The target, a nucleotidyltransferase family protein from Actinomycetes, or possibly one domain of it: MLVSAVRTGHAAGLTQRQIADAVGRSQPEVSRLLRFHSTTPLGQRLQRRRPQVLEILRKAGVTNPRVFGSVARGEDHEDSDIDLLVDLPEGFGLLSLSRLEGQVADALGTRVDIIPASALRANISRSALADAVPL

The starting design, a minibinder of 75 residues: SLTMRERLDAIKEAFKALMAYLQEELERAEREGDEELAERVRRMKRRVDEMYAEFMQIRVLWKLNGGGDDEEEAQ

In silico complex, binder last:
């Protein structure tokens, strides 16, 4: 199946262009297939609100958002947090991070935890990235 | 009687409140020219930042180990 083949190629370390060539699709389509998607109500809300979330993060200079945790695994419940792993610009502090979390939580109507990848020890960062799906 | 998620959220909120308080104290000390107090507050802010970074590791480990499963304990 197309989604399975795309994900297998990604897990094997192929670039999105290499995957697109191998499965006979465009690179934008492969990119879209590798992004976060879900069948749960909370995960689907994140999908619907993706443009708003991305704009909030962009305005703050925050990049490379990825979903991890229960929502990324499709194991979320209505009361689950949405967990995001991000890259922060220089000098981004705890108060700015707290403000950003509030803005994203308001856009999503639920609790959000925004974790800077640079704040994690290497082994924990690797485990979180292995779980993570690009937003 | 709090769930693990509620406990971790409460700790997170306590860190955020402490950082806001220390920022206010720093600004006040700077306005009043009390450089000795200002330097002590700056030092405390650095320590709180370090503690929050370690707390972040704990939160992430909890989430990676199925951290949504504690929701039933509040009943």
């Amino acid at each position: 199946m197309l989604v399975s083949a795309v994900r297998t190629g990604h897990a094997a370390g192929l670039t999105q262009r290499q995957i697109a060539d191998a499965v006979g699709r465009s690179q934008p389509e492969v990119s879209r297939l590798l992004r976060f998607h879900s069948t749960t109500p909370l995960g689907q809300r994140l999908q619907r609100r993706r443009p708003q979330v991305l704009e909030i993060l962009r305005k703050a200079g925050v990049t490379n958002p990825r979903v991890f945790g229960s929502v990324a695994r499709g194991e979320d419940h209505e009361d689950s947090d949405i967990d995001l792993l991000v890259d922060l610009p220089e000098g981004f502090g705890l108060l700015s991070l707290s403000r950003l979390e509030g803005q994203v939580a308001d856009a999503l109507g639920t609790r959000v935890d925004i974790i800077p990848a640079s704040a994690l020890r290497a082994n924990i960062s690797r485990s979180a990235l292995a779980d993570a799906v690009p937003l | 009687s709090l769930t693990m998620r509620e406990r971790l959220d409460a700790i997170k909120e306590a860190f955020k409140a402490l950082m806001a308080y220390l920022q206010e104290e720093l600004e006040r000390a700077e306005r009043e020219g009390d450089e000795e107090l200002a330097e002590r507050v700056r030092r405390m802010k650095r320590r709180v930042d370090e503690m929050y970074a370690e707390f972040m590791q704990i939160r992430v480990l909890w989430k990676l180990n199925g951290g949504g499963d504690d929701e039933e304990e509040a009943q």

The site combined greasy and charged surfaces. The binder's first helix lay against target Leu94, Leu95 and Ser98. Its second helix ran past target Ile115, Pro116, Leu120, Ile124 and Phe68, and presented basic side chains to target Asp81, Asp83 and Asp113. A loop followed that helix.

All structures and binding effects described here were predicted, and none was measured. Each mutant was built on and compared with the template, meaning the best design up to that point, which at first was the starting design.

Leucine in place of binder Lys12, together with phenylalanine in place of Gln57, was likely a major setback. Lys12 had formed salt bridges with target Glu101 and Asp113, while Gln57 had hydrogen-bonded to the backbone of target Ala119 and Arg121. Neither new side chain could supply those polar interactions. The mutant could not be placed reliably on the target, so its contacts were unknown, and neither change could be singled out. The template stayed.

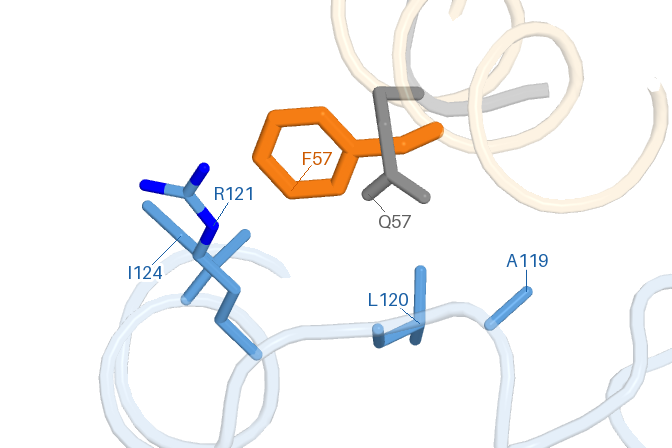
Phenylalanine in place of binder Gln57, near target Ala119, Leu120, Arg121 and Ile124, with the old side chain gray, the new one orange and target residues blue. Here and below, any dashes link polar atoms that lie close in one sampled model; the text follows the consensus of the predictions, so the two can differ.

Glycine in place of binder Glu54 was expected to leave binding about as it was. The salt bridge to target Arg121 disappeared, while binder Asp49 gained a hydrogen bond to the backbone of target Leu94 and Met56 touched target Ala119. Either the bridge was worth little or these gains offset it. Glu54 was retained.

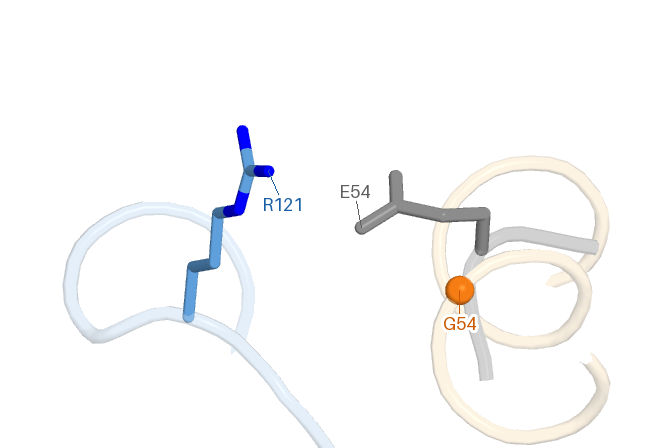
Glycine in place of binder Glu54, with target Arg121.

With asparagine in place of binder Gln57, the modelled hold on the target tightened. The shorter amide kept the backbone hydrogen bonds to target Ala119 and Arg121 and still rested against Leu120 and Ile124. Elsewhere, binder Asp49 bonded to the target Leu94 backbone and Met56 reached target Leu97, although Leu64 lost touch with target Asp131. Making the same bonds with a shorter, less flexible side chain may have let the helix sit better. This mutant became the template.

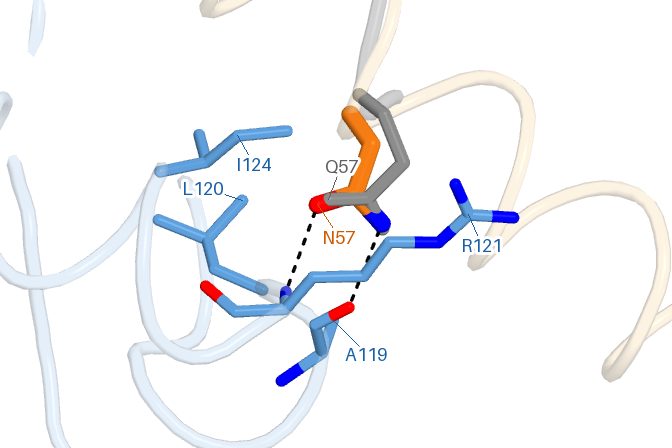
Asparagine in place of binder Gln57, with target Ala119, Leu120, Arg121 and Ile124.

Tyrosine in place of binder Phe15, with asparagine in place of Asp69, was likely a wash. Either ring at position 15 only grazed target Leu94. In the loop, a hydrogen bond to target His77 gave way to simple contact, and binder Met56 drew away from target Leu97. These were modest substitutions at the margins of the interface, and neither was kept.

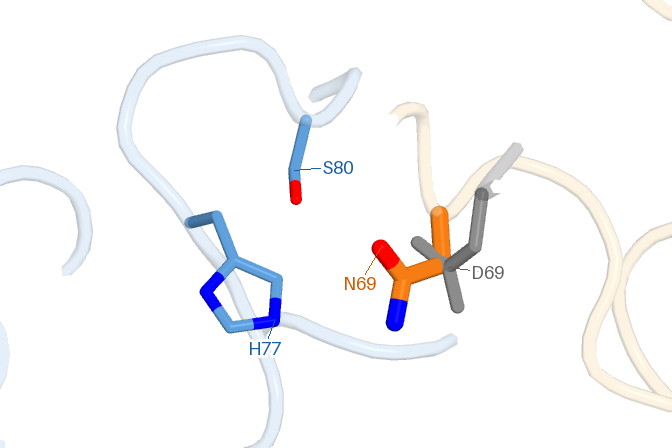
Asparagine in place of binder Asp69, with target His77 and Ser80.

Tryptophan in place of binder Met56 was expected to weaken binding. The indole touched the same target residues as methionine had: Leu97, Ile115, Pro116 and Ala119. Binder Lys16 and Asp69 gained hydrogen bonds, but Asp49 lost its bond to the target Leu94 backbone. The bulky ring may have shifted the helix, gaining no new partners in return. It was discarded.

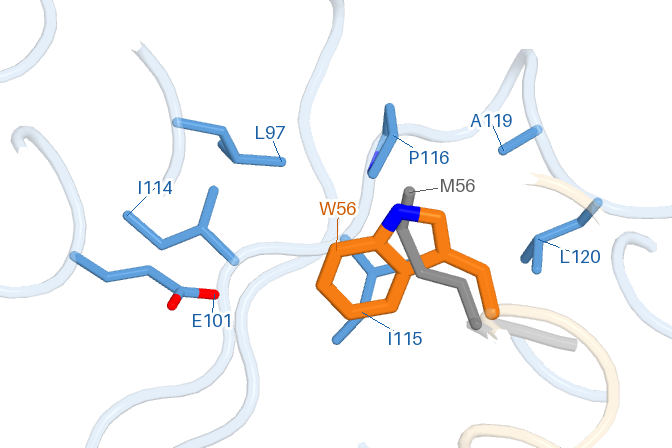
Tryptophan in place of binder Met56, with target residues including Leu97, Ile115, Pro116 and Ala119.

Given arginine in place of binder Lys12 and leucine in place of Lys16, the predicted grip held steady. Arginine preserved the salt bridges to target Glu101 and Asp113 but came close to the like charge of target Arg111. Leucine added contact with target Leu94 to that with Ser98, while binder Met56 lost target Leu97 and Ile115. Gains and losses seemed to balance, and both lysines stayed.

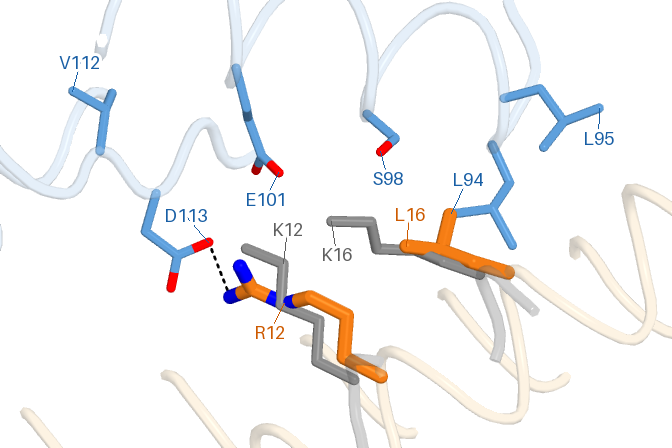
Arginine in place of binder Lys12 and leucine in place of Lys16, with target residues including Leu94, Ser98, Glu101 and Asp113.

Glutamate in place of binder Asp49, with leucine in place of Met56, was likely an improvement. The longer acid kept the hydrogen bond to the target Leu94 backbone and also lay against Gly93 and Leu94. Leucine touched only Pro116 of methionine's former partners, and binder Asn57 gained contact with target Arg121. Fit may have mattered more than reach at position 56, though the credit could not be divided. Both changes entered the template.

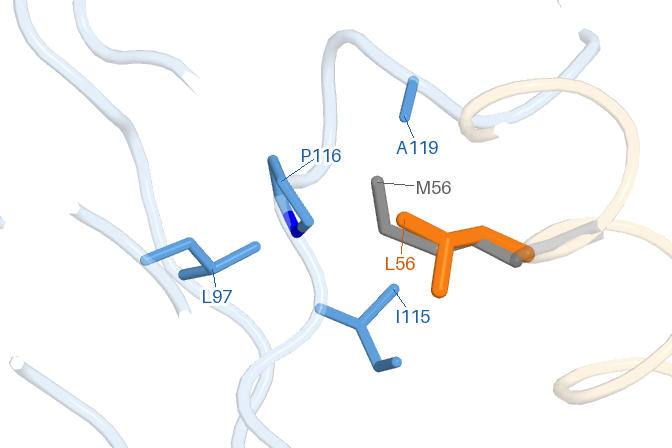
Leucine in place of binder Met56, with target Leu97, Ile115, Pro116 and Ala119.

Lysine in place of binder Arg5, with aspartate in place of Glu49, was expected to make little difference to binding. Like arginine, lysine paired with target Asp81 and sat near the positive Arg111. Aspartate gave up the snug contact with target Gly93 and Leu94 but kept the backbone hydrogen bond. This hinted that the bond mattered more than the length of the acid. The template was unchanged.

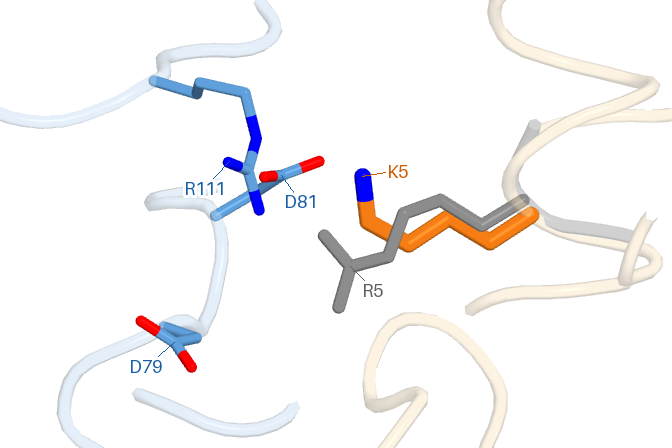
Lysine in place of binder Arg5, with target Asp79, Asp81 and Arg111.

With isoleucine in place of binder Tyr52, the computed hold loosened. Both side chains touched target Leu94, and binder Leu56 even gained target Ile115, Ala119 and Leu120. However, binder Glu49 lost both target Gly93 and its bond to the Leu94 backbone. The aromatic ring may have held this part of the helix in a position that the shorter, branched side chain could not maintain. Tyr52 was retained.

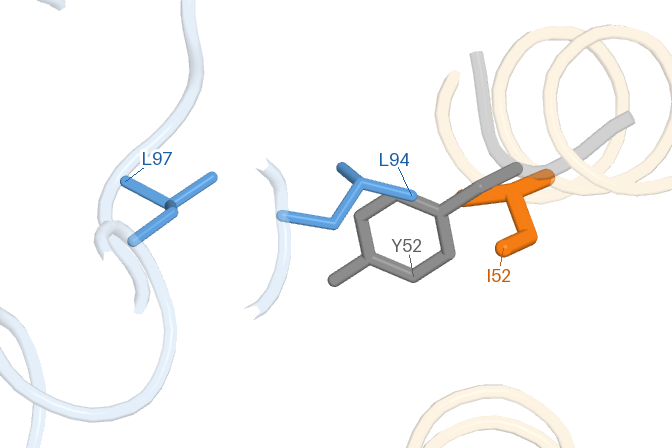
Isoleucine in place of binder Tyr52, with target Leu94 and Leu97.

Aspartate in place of binder Glu71 was likely neutral. This loop residue had merely brushed target His77, and the shorter acid found no lasting partner. There had apparently been little to lose, and the change was not adopted.

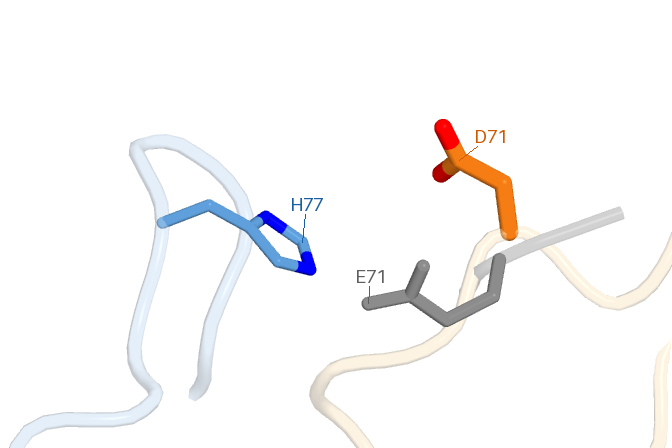
Aspartate in place of binder Glu71, with target His77.

Tryptophan in place of binder Asn57 was expected to weaken binding greatly. The ring still met target Leu120 and Ile124, but the backbone hydrogen bonds to Ala119 and Arg121 were gone. The disturbance spread along the helix, with binder Glu49 losing target Gly93 and its Leu94 bond, and Val60 losing target Phe68. This spot seemed to need a compact amide able to pair with the backbone, so Asn57 stayed.

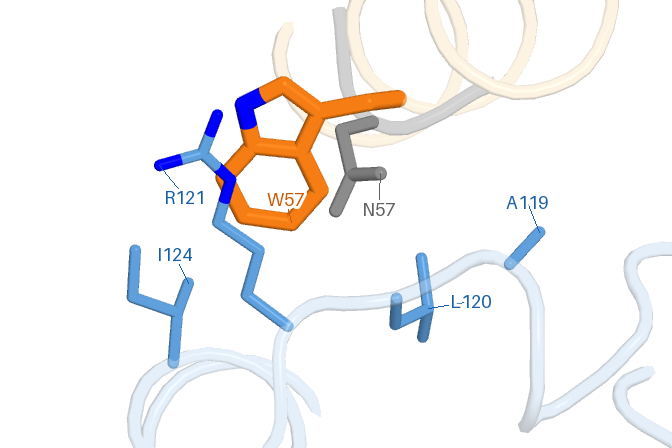
Tryptophan in place of binder Asn57, with target Ala119, Leu120, Arg121 and Ile124.

Given glutamate in place of binder Gly68 and arginine in place of Asp69, the predicted hold stayed much the same. Where contact had been faint, glutamate hydrogen-bonded to target Ser70 and the Asp81 backbone, arginine paired with target Glu75, and binder Glu72 met target His77. Yet each new charge also approached a like one, glutamate at target Asp81 and arginine at target Arg73. Repulsion may have cancelled attraction, and the pair was set aside.

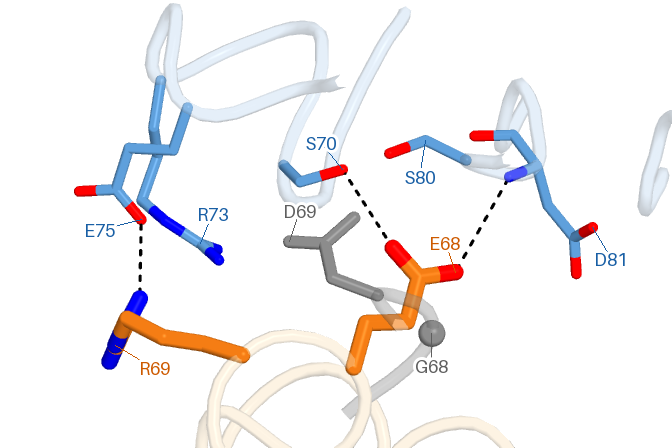
Glutamate in place of binder Gly68 and arginine in place of Asp69, with the old binder overlaid on the new pose and target Ser70, Arg73, Glu75, Ser80 and Asp81 shown.

Isoleucine in place of binder Ala53, with tyrosine in place of Lys63, was likely a severe setback. Lys63 had formed salt bridges with target Asp81, Asp83 and Asp113, whereas the uncharged tyrosine simply leaned on Asp83. Isoleucine pressed on target Ala119, which alanine had only skimmed. Binder Glu49 lost target Gly93 and its Leu94 bond, and Leu56 lost target Pro116. Lost charge and added bulk could both have contributed, and neither change was kept.

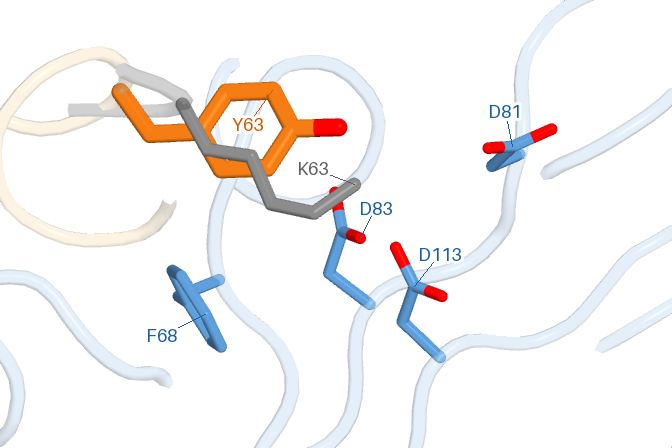
Tyrosine in place of binder Lys63, with target Phe68, Asp81, Asp83 and Asp113.

Glutamate in place of binder Lys16, with arginine in place of Glu71, was expected to leave binding roughly level. In this template Lys16 hydrogen-bonded to target Ser98. Glutamate did so too, although it lost target Leu94 and approached the like charge of Glu101. Position 71 remained at the fringe of target His77. Neither site appeared to demand a particular charge, and the template stood.

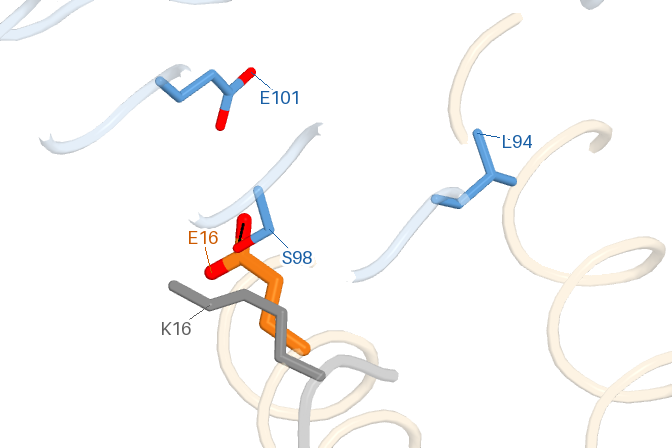
Glutamate in place of binder Lys16, with target Leu94, Ser98 and Glu101.

With tyrosine in place of binder Lys63 and glutamine in place of Asp69, the modelled grip slackened. Tyrosine now lay against target Phe68, again without the salt bridges, and binder Asn57 lost some contact with target Arg121. Position 69 made only glancing contacts before and after. Although tyrosine was never tried alone, its poor showing with different partners suggested that the target's aspartate cluster needed a positive charge. Lys63 stayed, as did Asp69.

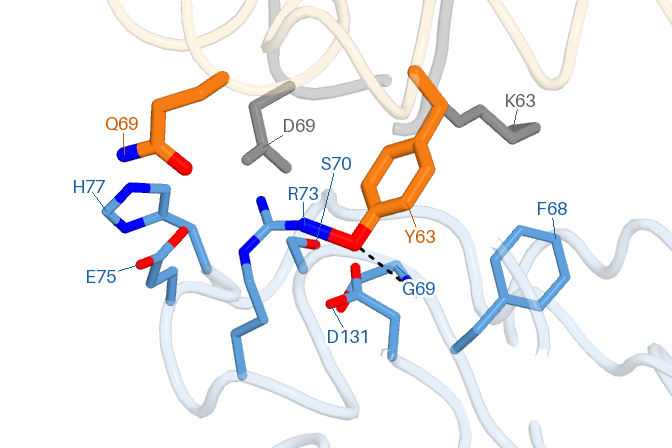
Tyrosine in place of binder Lys63 and glutamine in place of Asp69, with target residues including Phe68, Ser70, Arg73 and Glu75.

Tyrosine in place of binder Phe55, with arginine in place of Asp69, was likely a step forward. Neither ring at position 55 made lasting contact with the target. Asp69 had skimmed target Ser70, Glu75, His77 and Ser80, and arginine skimmed only His77. The contacts did not explain the gain, and neither change could claim it alone. This mutant became the template.

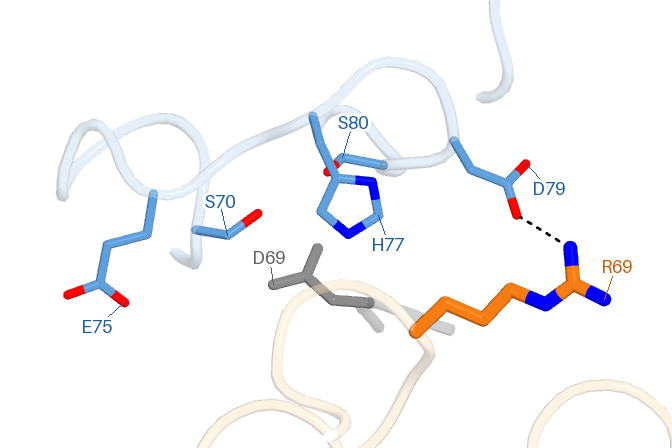
Arginine in place of binder Asp69, with target Ser70, Glu75, His77, Asp79 and Ser80.

Leucine in place of binder Asp70, with aspartate in place of Glu71, was expected to leave binding essentially as it was. Asp70 had hydrogen-bonded to target Ser70 and Ser80, and Glu71 had grazed target Arg73. Neither replacement stayed in touch with the target, suggesting that these loop contacts contributed little. The template was retained.

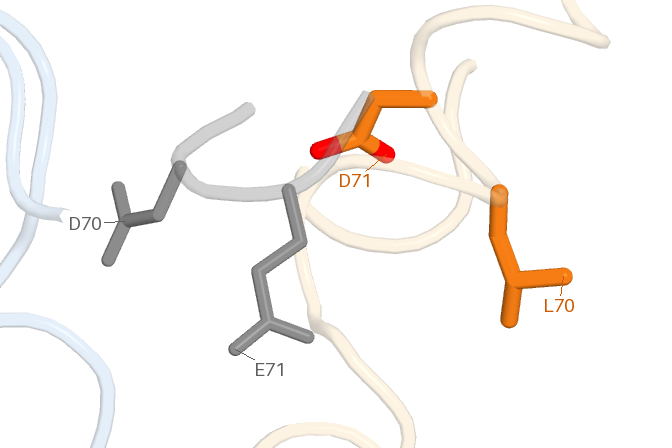
Leucine in place of binder Asp70 and aspartate in place of Glu71, with the old binder overlaid on the new pose and no target residue near enough to draw.

The best design overall therefore carried Glu49, Tyr55, Leu56, Asn57 and Arg69. It was predicted to bind far better than the starting design, and its interface was modelled with confidence.

Its sequence: SLTMRERLDAIKEAFKALMAYLQEELERAEREGDEELAERVRRMKRRVEEMYAEYLNIRVLWKLNGGGRDEEEAQ

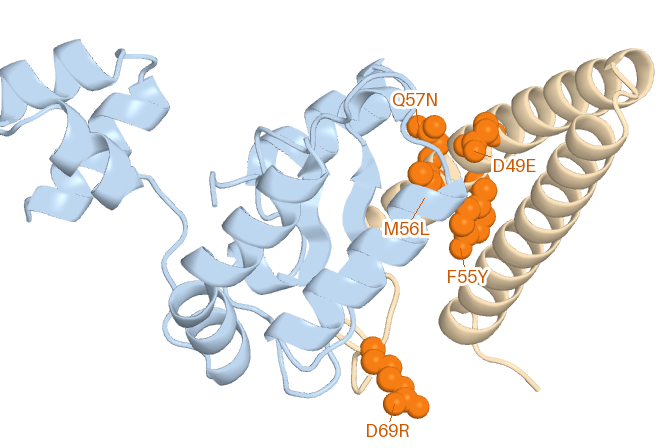
The whole final complex, with the target pale blue, the binder pale orange and the side chains that differ from the start as orange spheres.

Taken together, the predictions favored a second helix anchored to the target's backbone. That meant a small amide at binder position 57, bonding to target Ala119 and Arg121, and an acid at 49, bonding to target Leu94. They also favored tyrosine over isoleucine at 52, beside target Leu94, and a medium-sized hydrophobic side chain at 56, against target Pro116. Binder Met19, Val60 and Leu64 supplied further nonpolar contact but were never varied.

The better designs kept positive charge facing the target's acids: lysine at binder 63 for Asp81, Asp83 and Asp113, lysine or arginine at 12 for Glu101 and Asp113, and either at 5 for Asp81. Binder positions 16 and 54 and the loop appeared tolerant, and extra contacts there did not ensure a predicted gain. What the predictions argued against was large aromatic side chains at 56, 57 or 63, especially where they displaced a backbone hydrogen bond or the charge facing the aspartates.